# Shaping an antibody Fv against a Helicobacter protein

Our target is putative Fe(2+) transport protein A from Helicobacter.

Target sequence: MTLNEAIKDKVYEIVEIANCDEALKKRFLSFGIHEGVQCILLHYSMKKATLSVKINRIQVALRSHEAQYLVIKESV

Starting Fv: VH: QVQLVQSGAEVKKPGASVKVSCKASGYTFTDDAMEWVRQAPRQGLEWMGEIFPKTGTTRLNQKFKDRVTMTRDTSTSTVYMELSSLRSEDTAVYYCARDYTLIPMAYWGQGTLVTVSS VL: DIVMTQTPLSLSVTPGQPASISCRSSQSLRDGDVIHMLYWYLHKPGQPPQLLIYEVSNRASGVPDRFSGSGSGTDFTLKISRVEAEDVGVYYCMQAGPNTLTFGGGTKVEIK

Every structure and binding effect we discuss is computed, and none is measured.

## Light CDR3 and its neighbours

We begin with light G97E, numbering sequentially along each chain. The predicted binding call is a large loss. In the starting design, light G97 hydrogen-bonds through its backbone to target R57. With glutamate there, the Fv has no reliable placement on the target, so we have no new contacts to read. A charged side chain may be hard to accommodate where glycine had none.

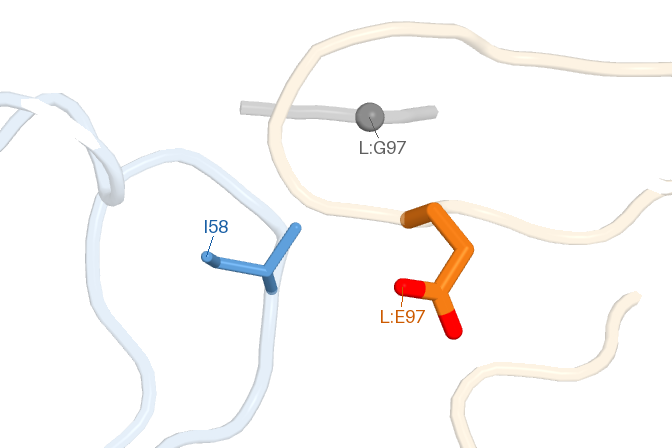
Light G97E beside target I58, with the old side chain in gray, the new one in orange and target residues in blue. Each close-up shows one of several predicted models, with close polar atoms joined by dashes; some don't hold up in repeat predictions, and the text doesn't count them.

Given heavy L102Y/light P98I, the next mutant is expected to fall short of the starting design in binding. Heavy L102, in heavy CDR3, lies against target Q38, C39, I40, K54 and N56, and tyrosine gives up C39 and N56. At light 98, isoleucine preserves proline's packing against target F31 and I58 but loses the backbone hydrogen bond to N56. Each swap sheds something, so either could be responsible.

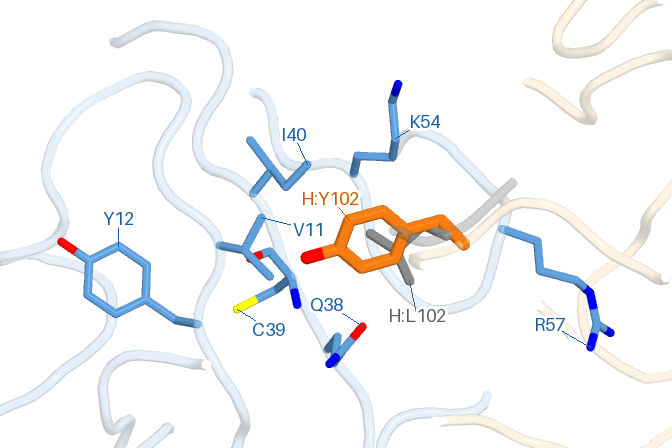
Heavy L102Y among target residues including Q38, C39, I40 and K54.

The light G97A/T100P mutant should bind far less avidly than the starting design, by prediction. Before the swaps, light G97 bonds to target R57 and light T100 only grazes it. Afterwards, no trustworthy complex emerges. Removing a glycine and adding a proline both restrict a backbone, so the loop may struggle to adopt its binding shape.

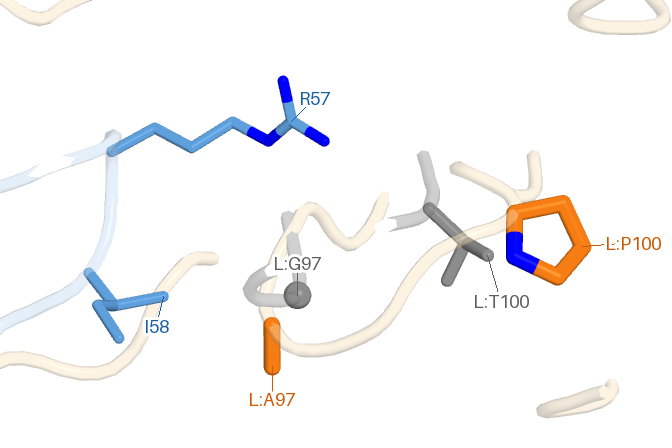
Light G97A/T100P, overlaid on the earlier design's pose, with target R57 and I58.

For light I35V/N99T, the prediction is an affinity loss. Light I35, in light CDR1, rests against target Q59, and their backbones share a hydrogen bond. Light N99 just brushes target S30, G32 and R57. Both swaps look mild, yet the mutant's position on the target is uncertain, and the contacts cannot tell us why.

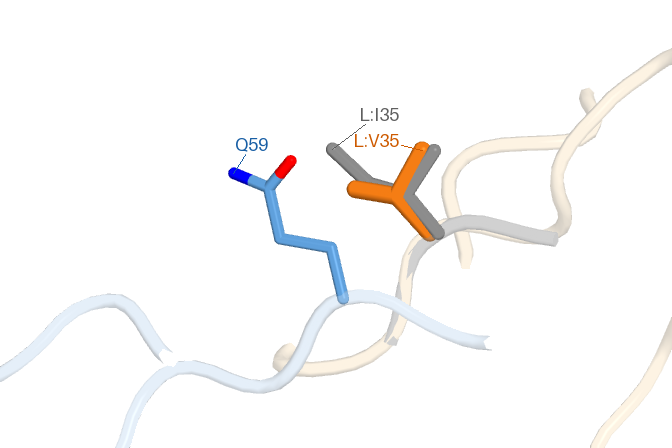
Light I35V next to target Q59.

Introduced into this binder, heavy L102F/light A96G is a predicted setback for binding. Phenylalanine at heavy 102 reaches the same target residues as leucine. Light A96 leans on target R57, whereas glycine only skims R57 and I58. Elsewhere, target N56 loses its hydrogen bonds to heavy R59 and the light P98 backbone. Either the larger ring or the missing methyl could be disturbing that neighbourhood.

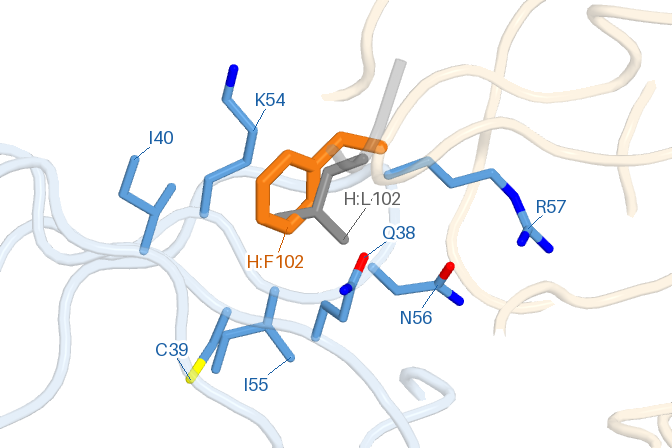
Heavy L102F with target Q38 to I40 and K54 to R57.

The computed binding call for light P98D is a large loss, and here a single swap is responsible. Proline sits against target F31 and I58 while its backbone bonds to N56. With aspartate, we get no dependable pose. The likely reading is that these two nonpolar side chains make poor company for a charge, and the loop may also miss proline's rigidity.

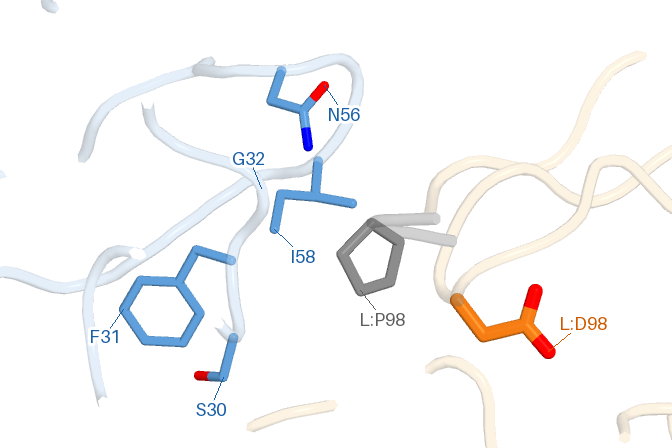
Light P98D, overlaid on the earlier design's pose, near target F31, N56 and I58.

With light A96V/P98L, we expect binding to fall far short of the starting design. The original residues touch target R57, F31, I58 and N56, but the mutant cannot be placed with confidence. Both replacements are nonpolar and larger, so crowding or a changed loop shape is plausible. The starting design is still the best design so far.

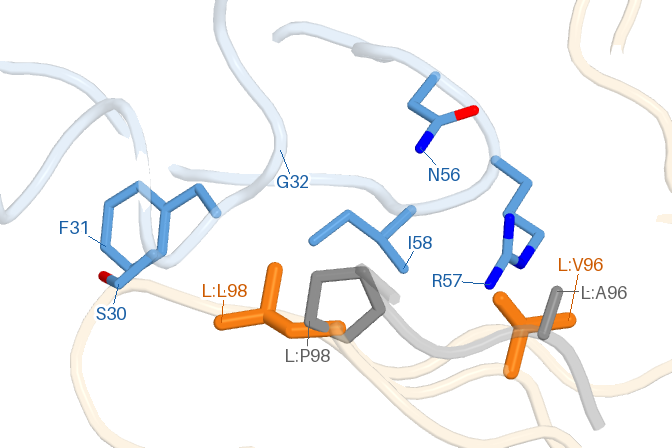
Light A96V/P98L near target F31, N56, R57 and I58.

## Heavy CDR3 and CDR2

The heavy P104V mutant is predicted to bind more avidly than the best design so far. Proline at heavy 104 makes no consistent contact with the target, while valine packs against R57. Across the Fv, light M37 also picks up contacts with target I58 and Q59. Arginine has a nonpolar stem beneath its charged tip, which may suit valine, and removing proline may let the surrounding loops settle closer. We carry this swap forward.

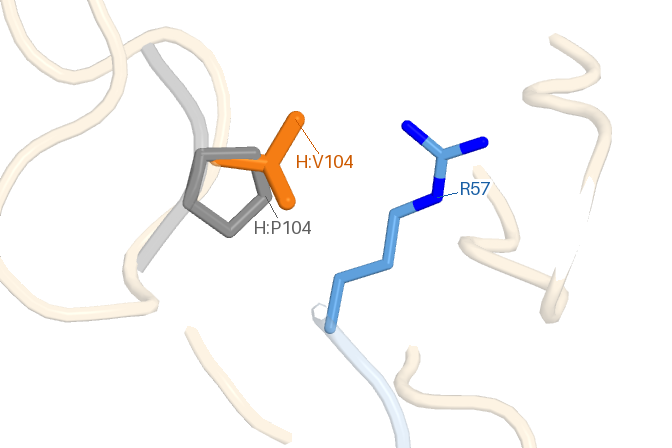
Heavy P104V beside target R57.

On that background, heavy F52W/T57I gives a predicted affinity gain. Tryptophan at heavy 52 covers target H34 and V37, as phenylalanine does in the best design so far. Isoleucine at heavy 57 packs against target H34, which threonine hardly reaches. Nearby, heavy K54 gains packing with target E13, and heavy T55 with target E35. Target R57 trades its contact with light A96 for one with heavy L102.

More nonpolar surface around the target histidine is a reasonable explanation, although we cannot divide the credit. Both swaps join heavy P104V in the best design so far.

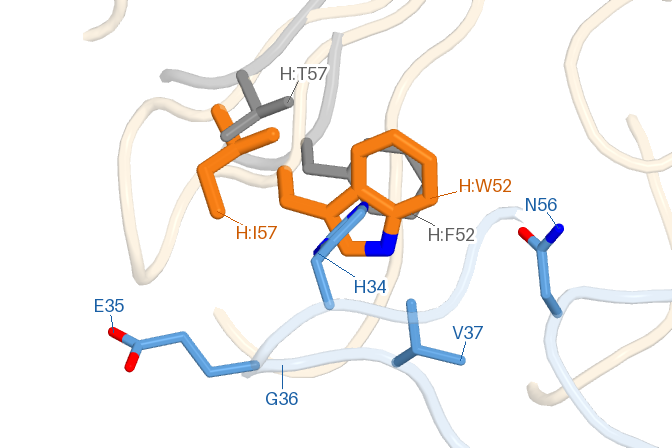
Heavy F52W/T57I with target H34 to V37 and N56.

## Around target R57

Introduced into this design, light M37L/G97Q is a modelled setback for binding. Methionine at light 37 spans target I58 and Q59, while the shorter, branched leucine keeps only I58. Glutamine at light 97 retains the backbone hydrogen bond to target R57, so that bond does not strictly require glycine. Heavy L102 shifts from target R57 to N56, and light A96 regains R57. The cost could lie in the lost packing or in making room for glutamine.

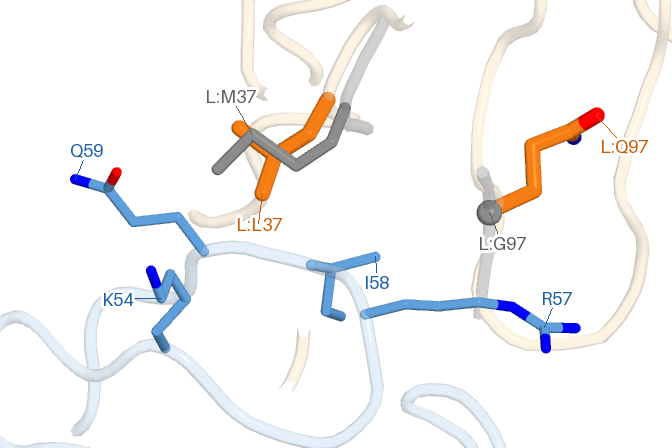
Light M37L/G97Q with target K54, R57, I58 and Q59.

For heavy E50W/light T100H, the predicted call is a large loss of binding. Heavy E50 forms a salt bridge with target R57, and tryptophan replaces it with packing. Light 100 loses its faint touch on the same arginine. Heavy D99 picks up a salt bridge to R57, but heavy CDR2 loosens: heavy K54 and T55 lose their packing against target E13 and E35, and heavy R59 loses its bond to the target G32 backbone. That pattern suggests the bulky ring displaces the loop, though the swaps are not tested separately.

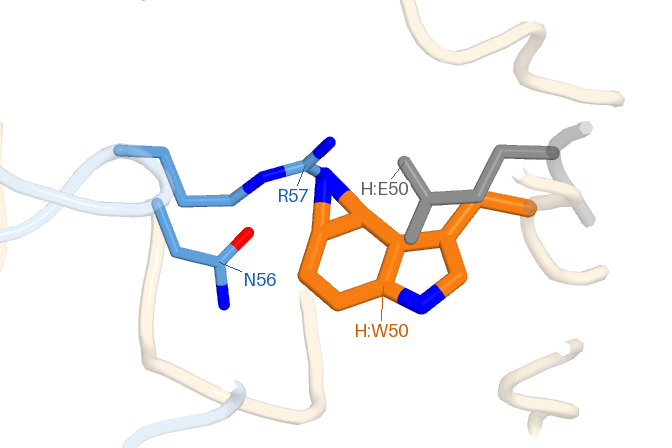
Heavy E50W beside target N56 and R57.

Given heavy E50R alone, the mutant is expected to bind less well than the best design so far. The new arginine packs against target R57 and hydrogen-bonds to N56, but it puts two positive charges together where there was a salt bridge. Heavy R59 leaves the vicinity of target R57 and loses its bonds to G32 and N56. The heavy D31 backbone gains a bond to target Q38, and light A96 touches R57 again, apparently without making up the difference. Both mutants at heavy 50 point to the value of an acid there.

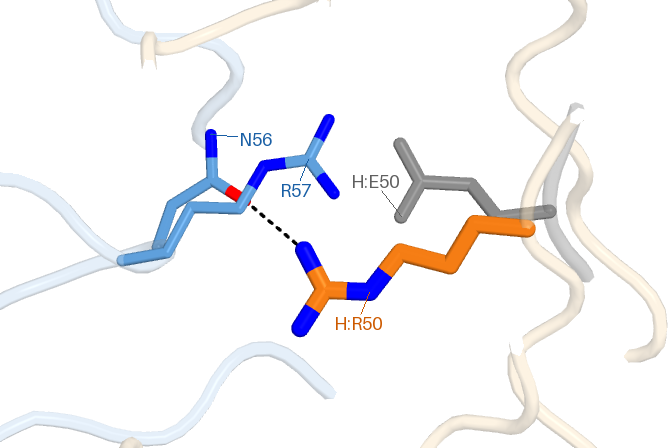
Heavy E50R beside target N56 and R57.

## The CDR1 loops

The light D33K/V34Y mutant should, as modelled, bind far less avidly than the best design so far. Light D33 forms a salt bridge with target R27, and both packs and bonds backbone to backbone with A61. Lysine keeps only the backbone bond and finds a different salt bridge, to target E66. Tyrosine at light 34 keeps valine's contacts with target F31 and I58 and adds V60.

Locally that looks a fair trade, but farther away heavy E35 loses its salt bridge to target R57. Heavy R59 also exchanges its bonds to target G32 and N56 for one to the L29 backbone. We might infer that the whole Fv shifts, at a cost that new packing by heavy L102 and light A96 does not repay.

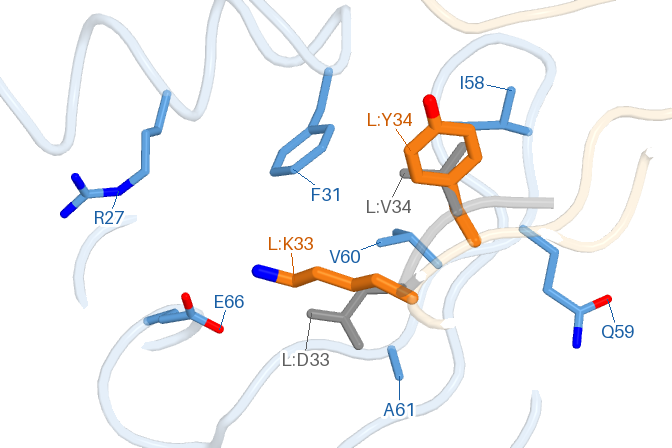
Light D33K/V34Y with target R27, F31, I58 to A61, and E66.

For heavy D32N/light M37T, predicted affinity is about level with the best design so far. Heavy 32 just grazes target Q38 with either side chain. Threonine at light 37 gives up methionine's packing against target I58 and Q59 and instead hydrogen-bonds to the R57 backbone. The polar contact may offset the lost packing. We keep neither swap.

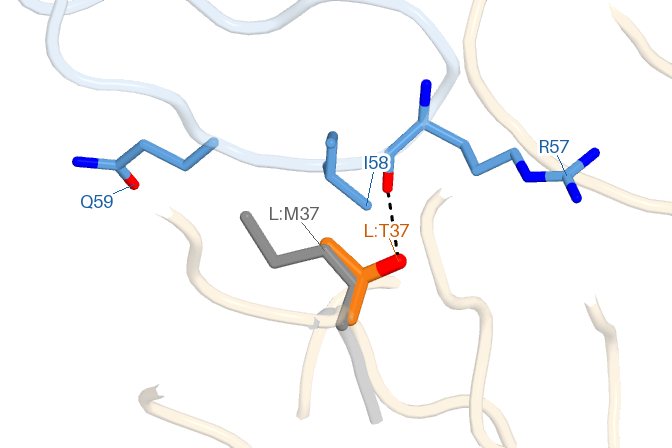
Light M37T with target R57, I58 and Q59.

## The heavy chain at target H34 and R57

Introduced together, heavy W52Q/V104Q is a large predicted setback for binding. Glutamine at heavy 52 still meets target H34 but loses tryptophan's contact with V37. Glutamine at heavy 104 touches target R57 as valine does, although heavy L102 no longer does. Flexible polar side chains are probably poor substitutes for nonpolar surface at one or both positions.

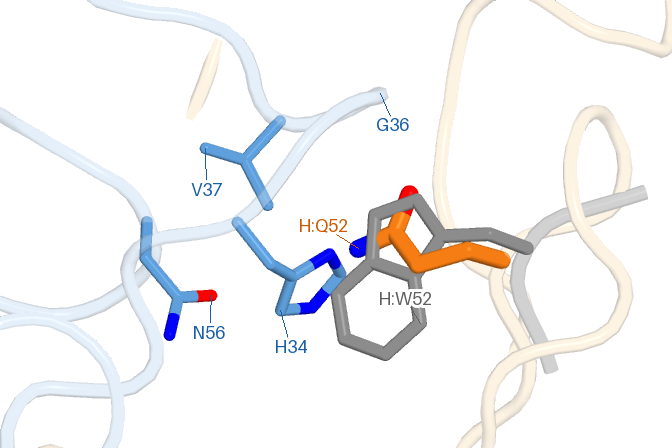
Heavy W52Q with target H34, G36, V37 and N56.

## The whole interface

The best design overall carries heavy F52W/T57I/P104V and an unchanged light chain. Its interface is modelled with confidence, and it is predicted to bind far better than the start.

Final Fv: VH: QVQLVQSGAEVKKPGASVKVSCKASGYTFTDDAMEWVRQAPRQGLEWMGEIWPKTGITRLNQKFKDRVTMTRDTSTSTVYMELSSLRSEDTAVYYCARDYTLIVMAYWGQGTLVTVSS VL: DIVMTQTPLSLSVTPGQPASISCRSSQSLRDGDVIHMLYWYLHKPGQPPQLLIYEVSNRASGVPDRFSGSGSGTDFTLKISRVEAEDVGVYYCMQAGPNTLTFGGGTKVEIK

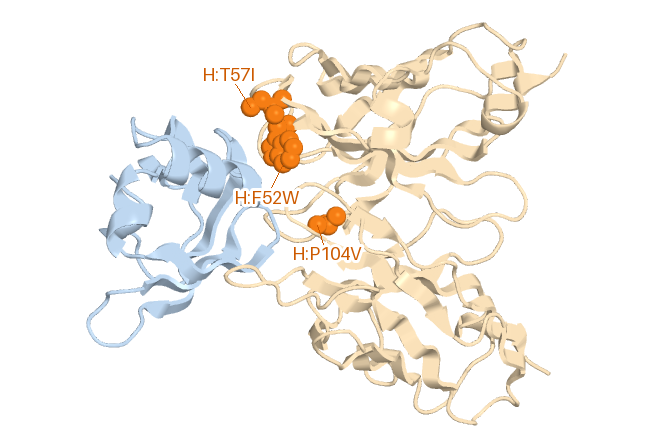
The final complex, with the target in pale blue, the binder in pale orange and the side chains that differ from the start as orange spheres.

So what does this target want? The predictions favor surrounding target R57 with acids at heavy 35 and 50, nonpolar side chains at heavy 102, heavy 104 and light 101, and a backbone hydrogen bond from light G97. Valine is preferred to proline at heavy 104. Over target H34 and V37, they favor tryptophan at heavy 52 together with isoleucine at heavy 57.

On the light chain, they favor keeping the compact P98 and V34 against target F31 and I58, and the acids D33 and E55 opposite target R27 and K54. Light D33 and I35 also supply backbone bonds to target A61 and Q59. Light 37 appears to allow either methionine's packing or threonine's hydrogen bond.

The predictions argue against removing the acid at heavy 50 or adding one at light 97 or 98. More tentatively, since these swaps come in pairs, they discourage reshaping light CDR3, reversing the charge at light 33, placing aromatic rings at heavy 102, and making heavy 52 and 104 polar.